A binder for this site on the DUF2591 domain-containing protein from Burkholderia faced a mixed chemical problem. The surface combined a strand, whose backbone offered hydrogen bonds, with helices whose tryptophan and leucine side chains lay among aspartates and arginines. Covering the nonpolar groups meant approaching the charged ones without leaving them stripped of water and unpaired.

Target sequence: MPPMRTDDLDSRELDYWTARALARDDLPIAFVALEPALVVTFSNGTAARMDARFAPSSRWADATDVLDRLIDVRSARDAHGTLSCVATFDADGTACAAREGHGSGPNLRTALLRAFVRARFGDEVEAMPGEPHVVRHGKLTRHEQGEPIPPHGPRDAEPEPNTIGSLPRQ

Starting binder, a 70-residue minibinder: GLYAPYTPRPEVDEDGDEPTRLEFRVYDADGELLRTFNLNFYGENPFTEEDLRELAEAQIEKAEAERAAQ

In silico complex, binder last:
Amino acid sequence: MPPMRTDDLDSRELDYWTARALARDDLPIAFVALEPALVVTFSNGTAARMDARFAPSSRWADATDVLDRLIDVRSARDAHGTLSCVATFDADGTACAAREGHGSGPNLRTALLRAFVRARFGDEVEAMPGEPHVVRHGKLTRHEQGEPIPPHGPRDAEPEPNTIGSLPRQ
Amino acid sequence: GLYAPYTPRPEVDEDGDEPTRLEFRVYDADGELLRTFNLNFYGENPFTEEDLRELAEAQIEKAEAERAAQ
């Protein structure tokens, strides 16, 4: 399948690549279901975290992990109603490396999610796979019904607080 | 119950757009601060009132989940 432009991502495709952008490369992420909505198991930060429905494109409650990494944002809306933004994100959750992304959309949530995906993966991404799968180190393995999520990689039972936009120290 | 007011406040900036910080705080019924979350933006506030309400509710949900896990 042809790659997709990051600014064309919407709905489940945007949700999918947002989840991929949230995941650490060294930890598995499992897409347990892809229809009617994503069901995702994240390994970063907690081994027990499972989102029964992960749809950040549709609700802010699912986008909060993206916002936890947001350092700042600048936006503008054009005469046609399209919102554009440029945003800086903490690339790996440690505040050590900031990455800038830009995105556009009909609303801020969509524009920010596209900016987040672009900051991690650039202007194009591969088409979303059609079957449940696990991703680790950028490689996909099919997820068969009943197959356990791979228990590899270190577990962090209590991740560091992600404090973005801390009060000035002055 | 838990509640999450937010407070916009500017940061000091001498020669450019000053970022605005929105701070969400979640308190318990005794007034103890449980959780703080910040958003920074430049220029006009890009978050609608509905966005801010949803985000405040999301912060309450996170605080509830953290308490339940203790």
């Amino acid at each position: 399948m042809p790659p997709m432009r990051t600014d064309d991502l919407d709905s489940r495709e945007l949700d999918y690549w947002t989840a991929r952008a949230l995941a650490r490369d060294d930890l598995p992420i499992a897409f347990v279901a892809l229809e009617p909505a994503l069901v995702v198991t994240f390994s970063n930060g907690t081994a027990a975290r499972m989102d029964a429905r992960f749809a950040p494109s549709s609700r802010w409650a699912d986008a909060t992990d993206v916002l936890d990494r947001l350092i700042d944002v600048r936006s503008a809306r054009d005469a046609h109603g399209t919102l554009s933004c440029v945003a800086t994100f903490d690339a790996d959750g440690t505040a050590c490396a900031a990455r800038e992304g830009h995105g556009s959309g009909p609303n801020l949530r969509t524009a920010l999610l596209r900016a987040f995906v672009r900051a991690r993966f650039g202007d194009e991404v591969e088409a979303m796979p059609g079957e449940p799968h696990v991703v680790r180190h950028g490689k996909l393995t099919r997820h068969e019904q009943g197959e356990p999520i791979p228990p590899h990689g270190p577990r962090d039972a209590e991740p560091e607080p992600n404090t973005i936009g801390s009060l000035p120290r002055q | 119950g838990l509640y999450a007011p937010y407070t916009p406040r500017p940061e000091v900036d001498e020669d450019g757009d000053e970022p605005t910080r929105l701070e969400f705080r979640v308190y318990d019924a005794d007034g103890e601060l449980l959780r703080t979350f910040n958003l920074n933006f430049y220029g006009e506030n890009p978050f609608t009132e509905e966005d801010l309400r949803e985000l405040a509710e999301a912060q309450i949900e996170k605080a509830e989940a953290e308490r339940a896990a203790q």

All structures and binding outcomes here were computed from models of the complex, and none was measured.

In the starting model, the binder's third strand paired with the target's I71 and V73, a loop rested on target L108, and the binder's helix lay against target W60, A61 and L67. Each mutant was made from, and compared with, the best design so far, called the reference. Mutations always refer to binder residues.

## Mutant 1: P46→Y

Loop residue P46 packed against target L108. The predicted affinity of P46→Y sank far below that of the reference. The tyrosine lay instead against target S75, A76, R77 and L83, the binder shifted, and its N40 lost contact with target I71 and D72. The large ring probably could not fit where the compact proline had sat.

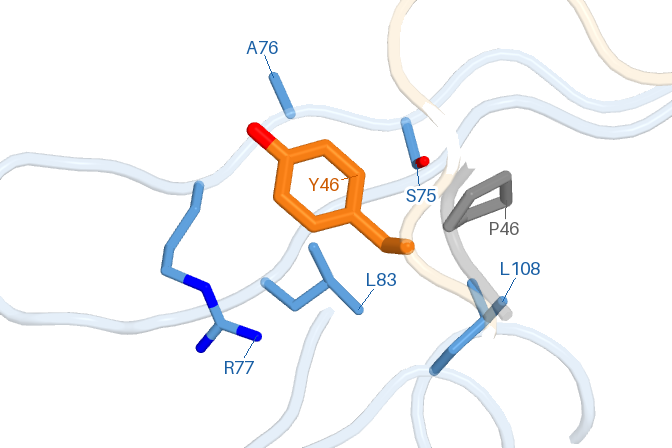
P46→Y is shown with target S75, A76, R77, L83 and L108, with the old side chain gray, the new one orange and target residues blue. Here and below, any dashes link polar atoms that lie close in one sampled model; the text goes by what most predictions agree on, which may be fewer bonds.

## Mutant 2: P8→L

P8, in the first strand, had no steady contact with the target. The modeled complex suggested that P8→L tightened binding, and this mutant became the reference. Leucine made no steady contact either, and binder N40 lost its hydrogen bond to the target's I71 backbone, so the contacts did not explain the gain. Proline lacks a backbone NH, and replacing it may have steadied the strand.

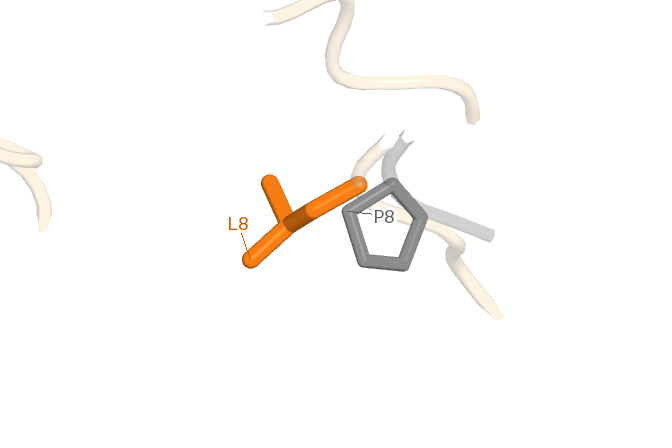
P8→L is shown, with no target residue close enough to draw.

## Mutant 3: L22→Y

L22, in the second strand, also lacked a steady target contact. With L22→Y, predicted affinity fell steeply. The tyrosine stayed off the target, while binder L55 gained contact with target L67 and binder D17 lost its salt bridge to target R74. The bulkier, more polar side chain may have disturbed the binder's own packing.

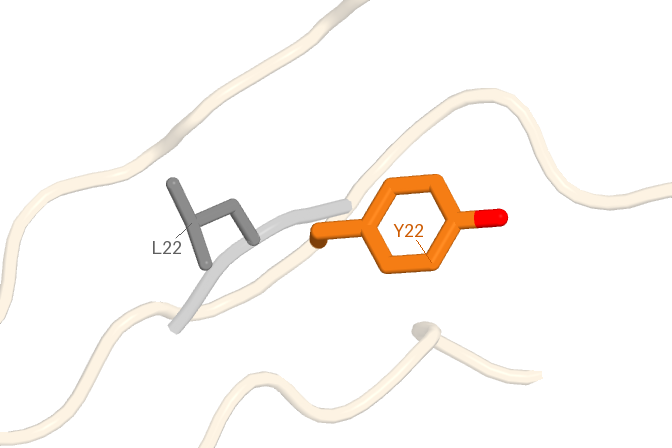
L22→Y is shown, with no target residue within drawing range.

## Mutant 4: Y3→R/Y42→D

Loop residue Y3 had no steady target contact. Y42, in the third strand, packed against target D72 and R74 and shared a backbone hydrogen bond with V73. Y3→R/Y42→D gave essentially no change in predicted binding, and the reference was kept.

R3 stayed off the target, but D42 formed a salt bridge with R74 and bonded to the backbone of S75. In the shifted pose, binder R35 and N40 gained hydrogen bonds, while D17, F37 and P46 lost contacts. These gains and losses may have roughly cancelled.

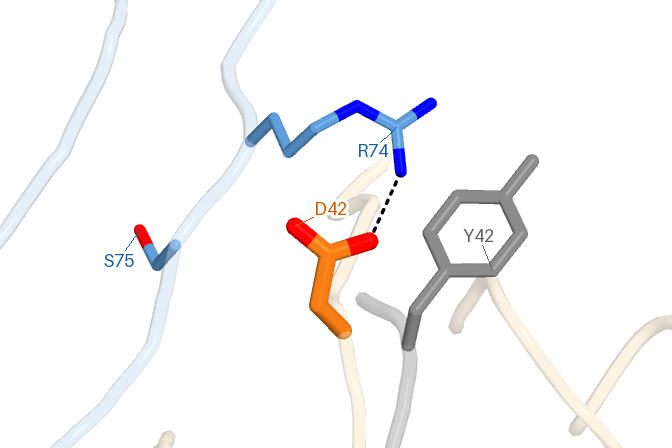
Y42→D is shown with target R74 and S75, the old binder laid onto the new pose.

## Mutant 5: D17→Q

Loop residue D17 formed a salt bridge with target R74. For D17→Q, computed affinity was similar to that of the reference, which stayed in place. The neutral glutamine only grazed R74, and binder L55 gained contact with target L67. The salt bridge was probably worth little, as is common for charge pairs exposed to water.

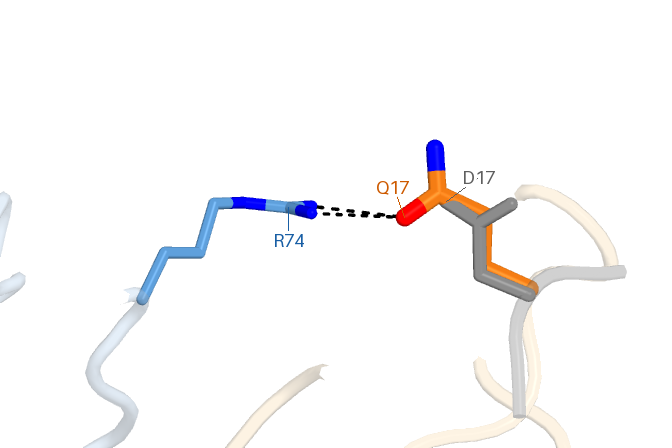
D17→Q is shown with target R74.

## Mutant 6: F47→L/E61→R

Loop residue F47 packed against target L108, and E61, in the helix, formed a salt bridge with target R59. The predicted affinity of F47→L/E61→R dropped below that of the reference. L47 still reached L108, but R61 merely brushed target A61. The pose shifted, bringing binder L39 and F41 against target V73 and taking binder D51 out of its packing with W60. The smaller nonpolar side chain, the reversed charge near R59, or both could have been responsible.

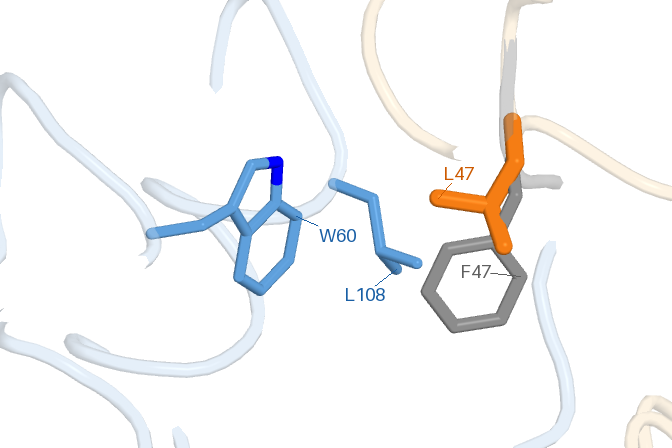
F47→L is shown with target W60 and L108.

## Mutant 7: D51→R/L55→V

Both helix residues packed against target W60, and D51 also hydrogen-bonded to it. Modeling suggested that D51→R/L55→V greatly loosened binding. No reliable pose emerged, so new contacts could not be assigned. Arginine cannot accept a hydrogen bond as aspartate does, and valine is shorter than leucine and less suited to a helix, so either change might have undermined the fit around W60.

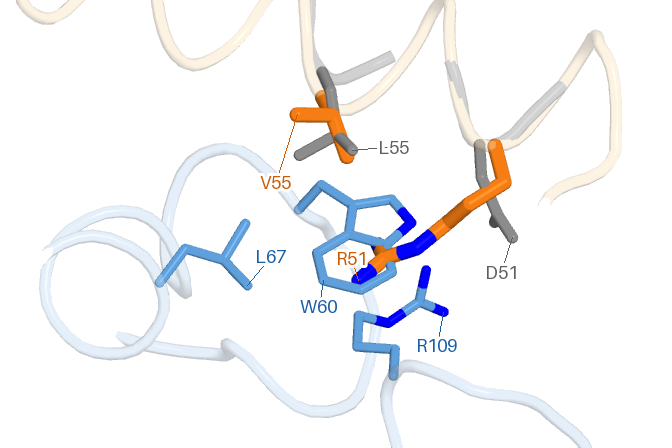
D51→R/L55→V is shown with target W60, L67 and R109, the mutant laid onto the earlier design's pose.

## Mutant 8: L8→P/E11→Y

Neither L8 in the first strand nor E11 in a loop touched the target steadily. When L8→P/E11→Y was made, predicted affinity slipped. The new residues also stayed clear, although binder L39 and L55 gained contact with target L67 and N40 recovered its bond to I71. The decline was consistent with losing the earlier benefit of leucine at position 8, though the tyrosine may have contributed.

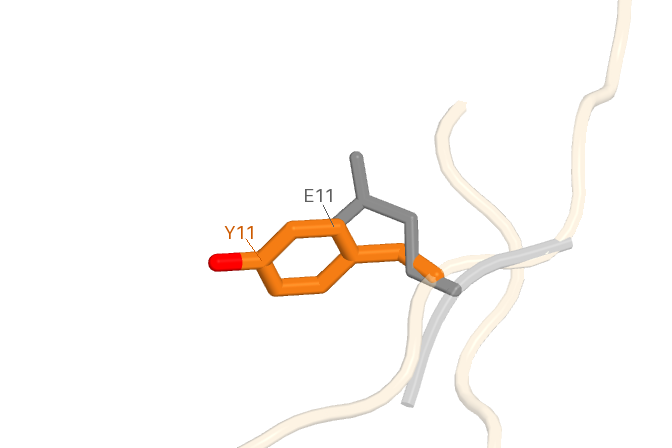
E11→Y is shown, with no target residue near enough to draw.

## Mutant 9: F37→R/F41→L

In the third strand, F37 packed against target L67, and F41 only skimmed target V73. F37→R/F41→L was predicted to be a weaker binder. R37 formed a salt bridge with target D68 and hydrogen bonds to the backbone of L67 and L70, while L41 remained marginal. Binder P46 gained contact with target S75, and D17 lost its salt bridge. The cost of ordering and desolvating arginine, or of losing the ring at position 41, may have outweighed the new bonds.

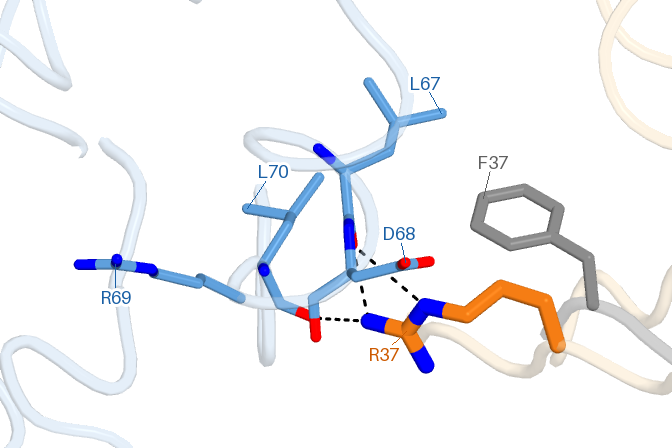
F37→R is shown with target L67, D68, R69 and L70.

## Mutant 10: D17→E

In the reference, D17 still paired with target R74. Modeled affinity for D17→E was about the same, and the mutation was not retained. Glutamate kept the charge but made no steady target contact, while binder L55 again met target L67. As with glutamine, the result suggested that this salt bridge was dispensable.

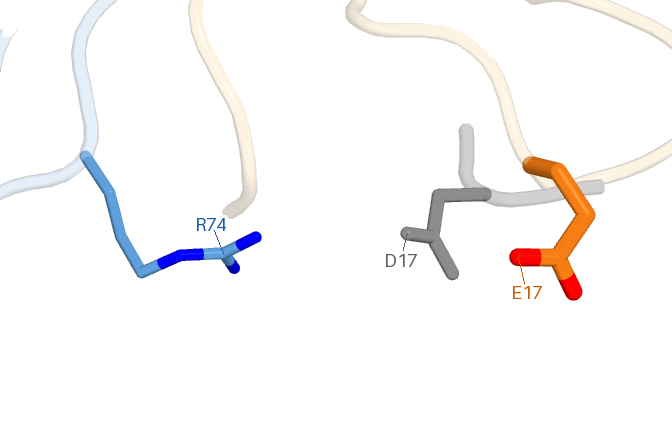
D17→E is shown with target R74.

## Mutant 11: Y42→L

The Y42 side chain lay against target D72 and R74, and its backbone bonded to V73. The predicted affinity of Y42→L fell below that of the reference. Leucine lost that packing and bonded to the backbone of S75, and the pose shifted with the same gains and losses elsewhere as in mutant 4. Aspartate had offered R74 an opposite charge, and tyrosine an aromatic face. Leucine offered neither, which may explain the difference.

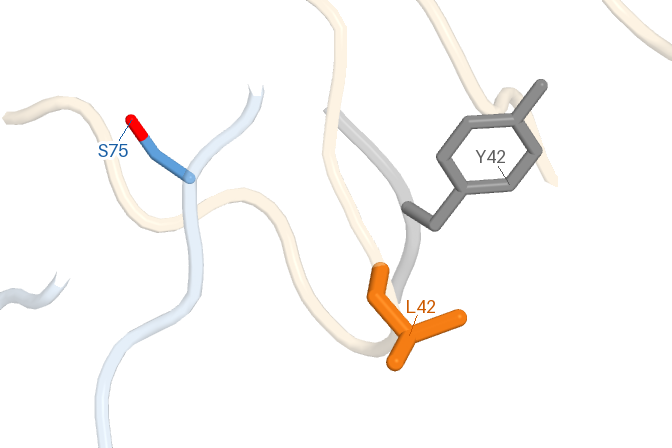
Y42→L is shown with target S75, the old binder laid onto the new pose.

## Mutant 12: N40→F/Y42→K

N40 and Y42, both in the third strand, made backbone hydrogen bonds with target V73, and Y42 also packed against D72 and R74. The model suggested that N40→F/Y42→K weakened binding severely. The backbone bonds survived, with F40 against D72 and K42 against R74. However, the pose shifted and, although binder L55 reached target L67, D17, F37 and K62 lost contacts. A nonpolar ring beside aspartate and a positive charge beside arginine were both plausible causes.

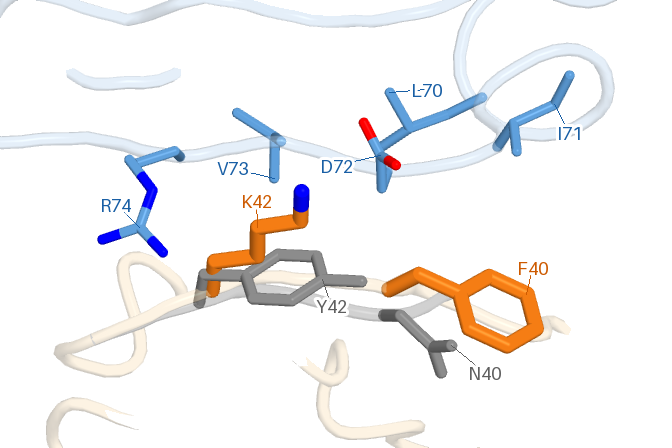
N40→F/Y42→K is shown with target L70, I71, D72, V73 and R74.

## Mutant 13: F47→I/A58→W

F47 rested on target L108, and helix residue A58 on target A61. With F47→I/A58→W, expected affinity dropped sharply. The model gave no dependable pose. Contact between alanines implies closely spaced helices, so tryptophan probably had too little room, although the loss of the F47 ring could also have mattered.

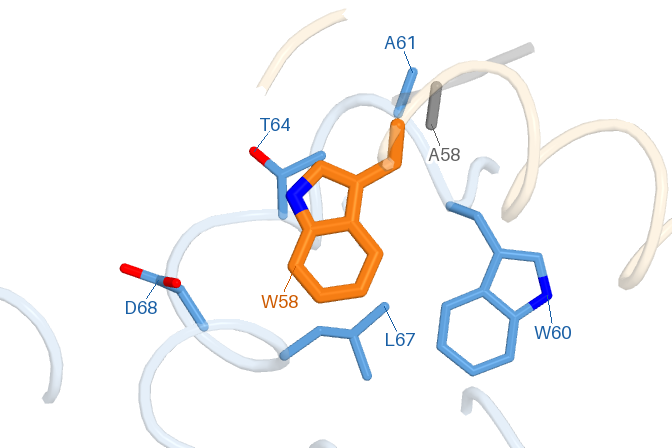
A58→W is shown with target W60, A61, T64, L67 and D68.

## Mutant 14: F41→Y

F41 made only glancing contact with target V73. F41→Y brought no appreciable change in predicted binding, and the reference stood. Tyrosine touched V73 just as lightly, suggesting that the added hydroxyl was accommodated without finding a useful partner.

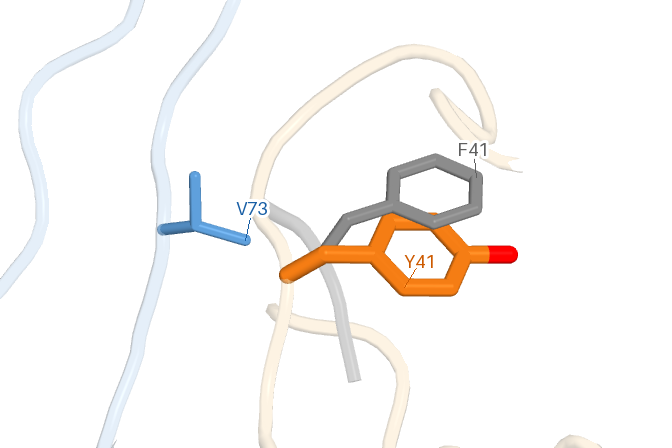
F41→Y is shown with target V73.

## Mutant 15: F37→N/A56→K

F37 packed against target L67, whereas helix residue A56 had no steady target contact. For F37→N/A56→K, computed affinity was higher, and both mutations joined L8 in the new reference.

N37 hydrogen-bonded to target D68, K56 stayed off the target, and binder L39 and L55 gained packing against L67. A small amide may have satisfied D68 at less cost than arginine while the leucines took over the nonpolar contact. Lysine might also have stabilized the acid-rich helix, and neither mutation was tested alone.

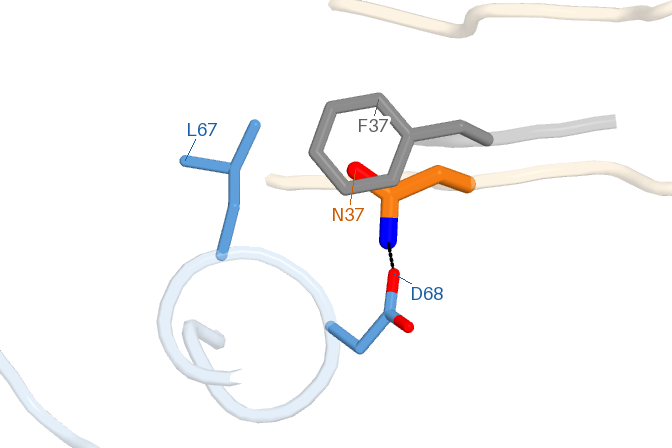
F37→N is shown with target L67 and D68.

## Mutant 16: L39→Y/E44→H

L39, in the third strand, now packed against target L67 and L70, and loop residue E44 grazed target S75. The predicted affinity of L39→Y/E44→H sank well below that of the reference. Both replacements kept those partners, and binder E54 gained a salt bridge with target R109, so the contacts offered no clear explanation. Tyrosine may have fitted poorly against the leucines, but histidine could not be excluded.

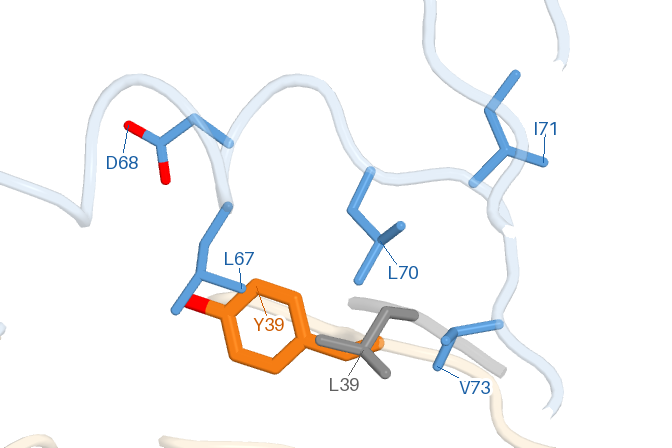
L39→Y is shown with target L67, D68, L70, I71 and V73.

## Mutant 17: D17→E/Q59→A

In this reference, D17 only brushed target R74, and helix residue Q59 only brushed target L67. The modeled complex indicated that D17→E/Q59→A loosened binding greatly. E17 formed a salt bridge with R74, while A59 had no steady target contact. Because D17→E alone had been neutral in the previous reference, suspicion fell on the loss of Q59, which may have supported the binder's own structure.

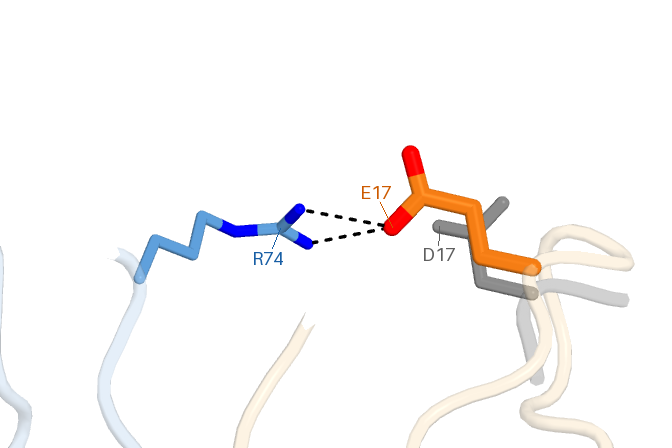
D17→E is shown with target R74.

## Mutant 18: P46→Q/A58→L

P46 lay against target L108, and A58 against target A61. When P46→Q/A58→L was made, predicted affinity fell steeply, and no trustworthy pose was found. Both mutations enlarged compact residues. Crowding or loss of the proline's loop constraint would fit the earlier results at these positions, though the separate effects were unresolved.

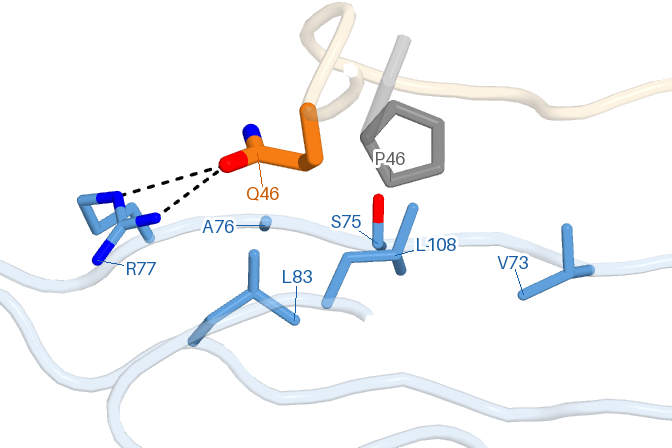
P46→Q is shown with target V73, S75, A76, R77, L83 and L108.

## What the predictions favored

The best design was mutant 15, carrying P8→L/F37→N/A56→K. Its interface was modeled with confidence, and its predicted binding was far better than that of the starting binder.

Final sequence: GLYAPYTLRPEVDEDGDEPTRLEFRVYDADGELLRTNNLNFYGENPFTEEDLRELKEAQIEKAEAERAAQ

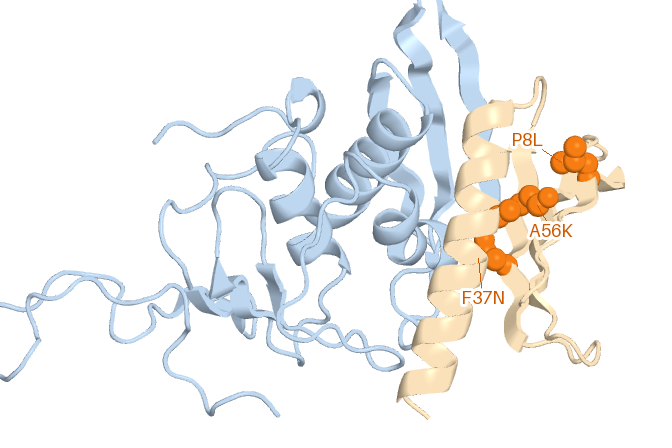
The final complex is shown with the target pale blue, the binder pale orange and the side chains that differ from the start as orange spheres.

The predictions favored a binder strand paired with the target's backbone at I71 and V73, with N40 beside target D72 and tyrosine at position 42 against D72 and R74. Aspartate at 42 was tolerated in a shifted pose. The nonpolar surface of target W60, L67, L70 and L108 was covered by binder L39, F47, L55 and the compact P46. Binder D51 supplied a hydrogen bond to W60, E54 packed against it, and the small A58 allowed a close approach to target A61.

Around this core, complementary polar groups were favored: binder R35 and N37 met target D68, K62 met D65 and D68, and E61 met R59. The charge at binder position 17 appeared optional. Away from the interface, leucine was preferred to proline at position 8 and to tyrosine at 22.

The changes to avoid, on these predictions, were larger residues at binder positions 39, 46 and 58, leucine or lysine at 42, and replacements of F47, D51, L55 or Q59, although most of this evidence came from paired mutations. Added salt bridges did not ensure a predicted gain. The models favored closely fitted nonpolar side chains and a paired backbone, with matching polar groups around them.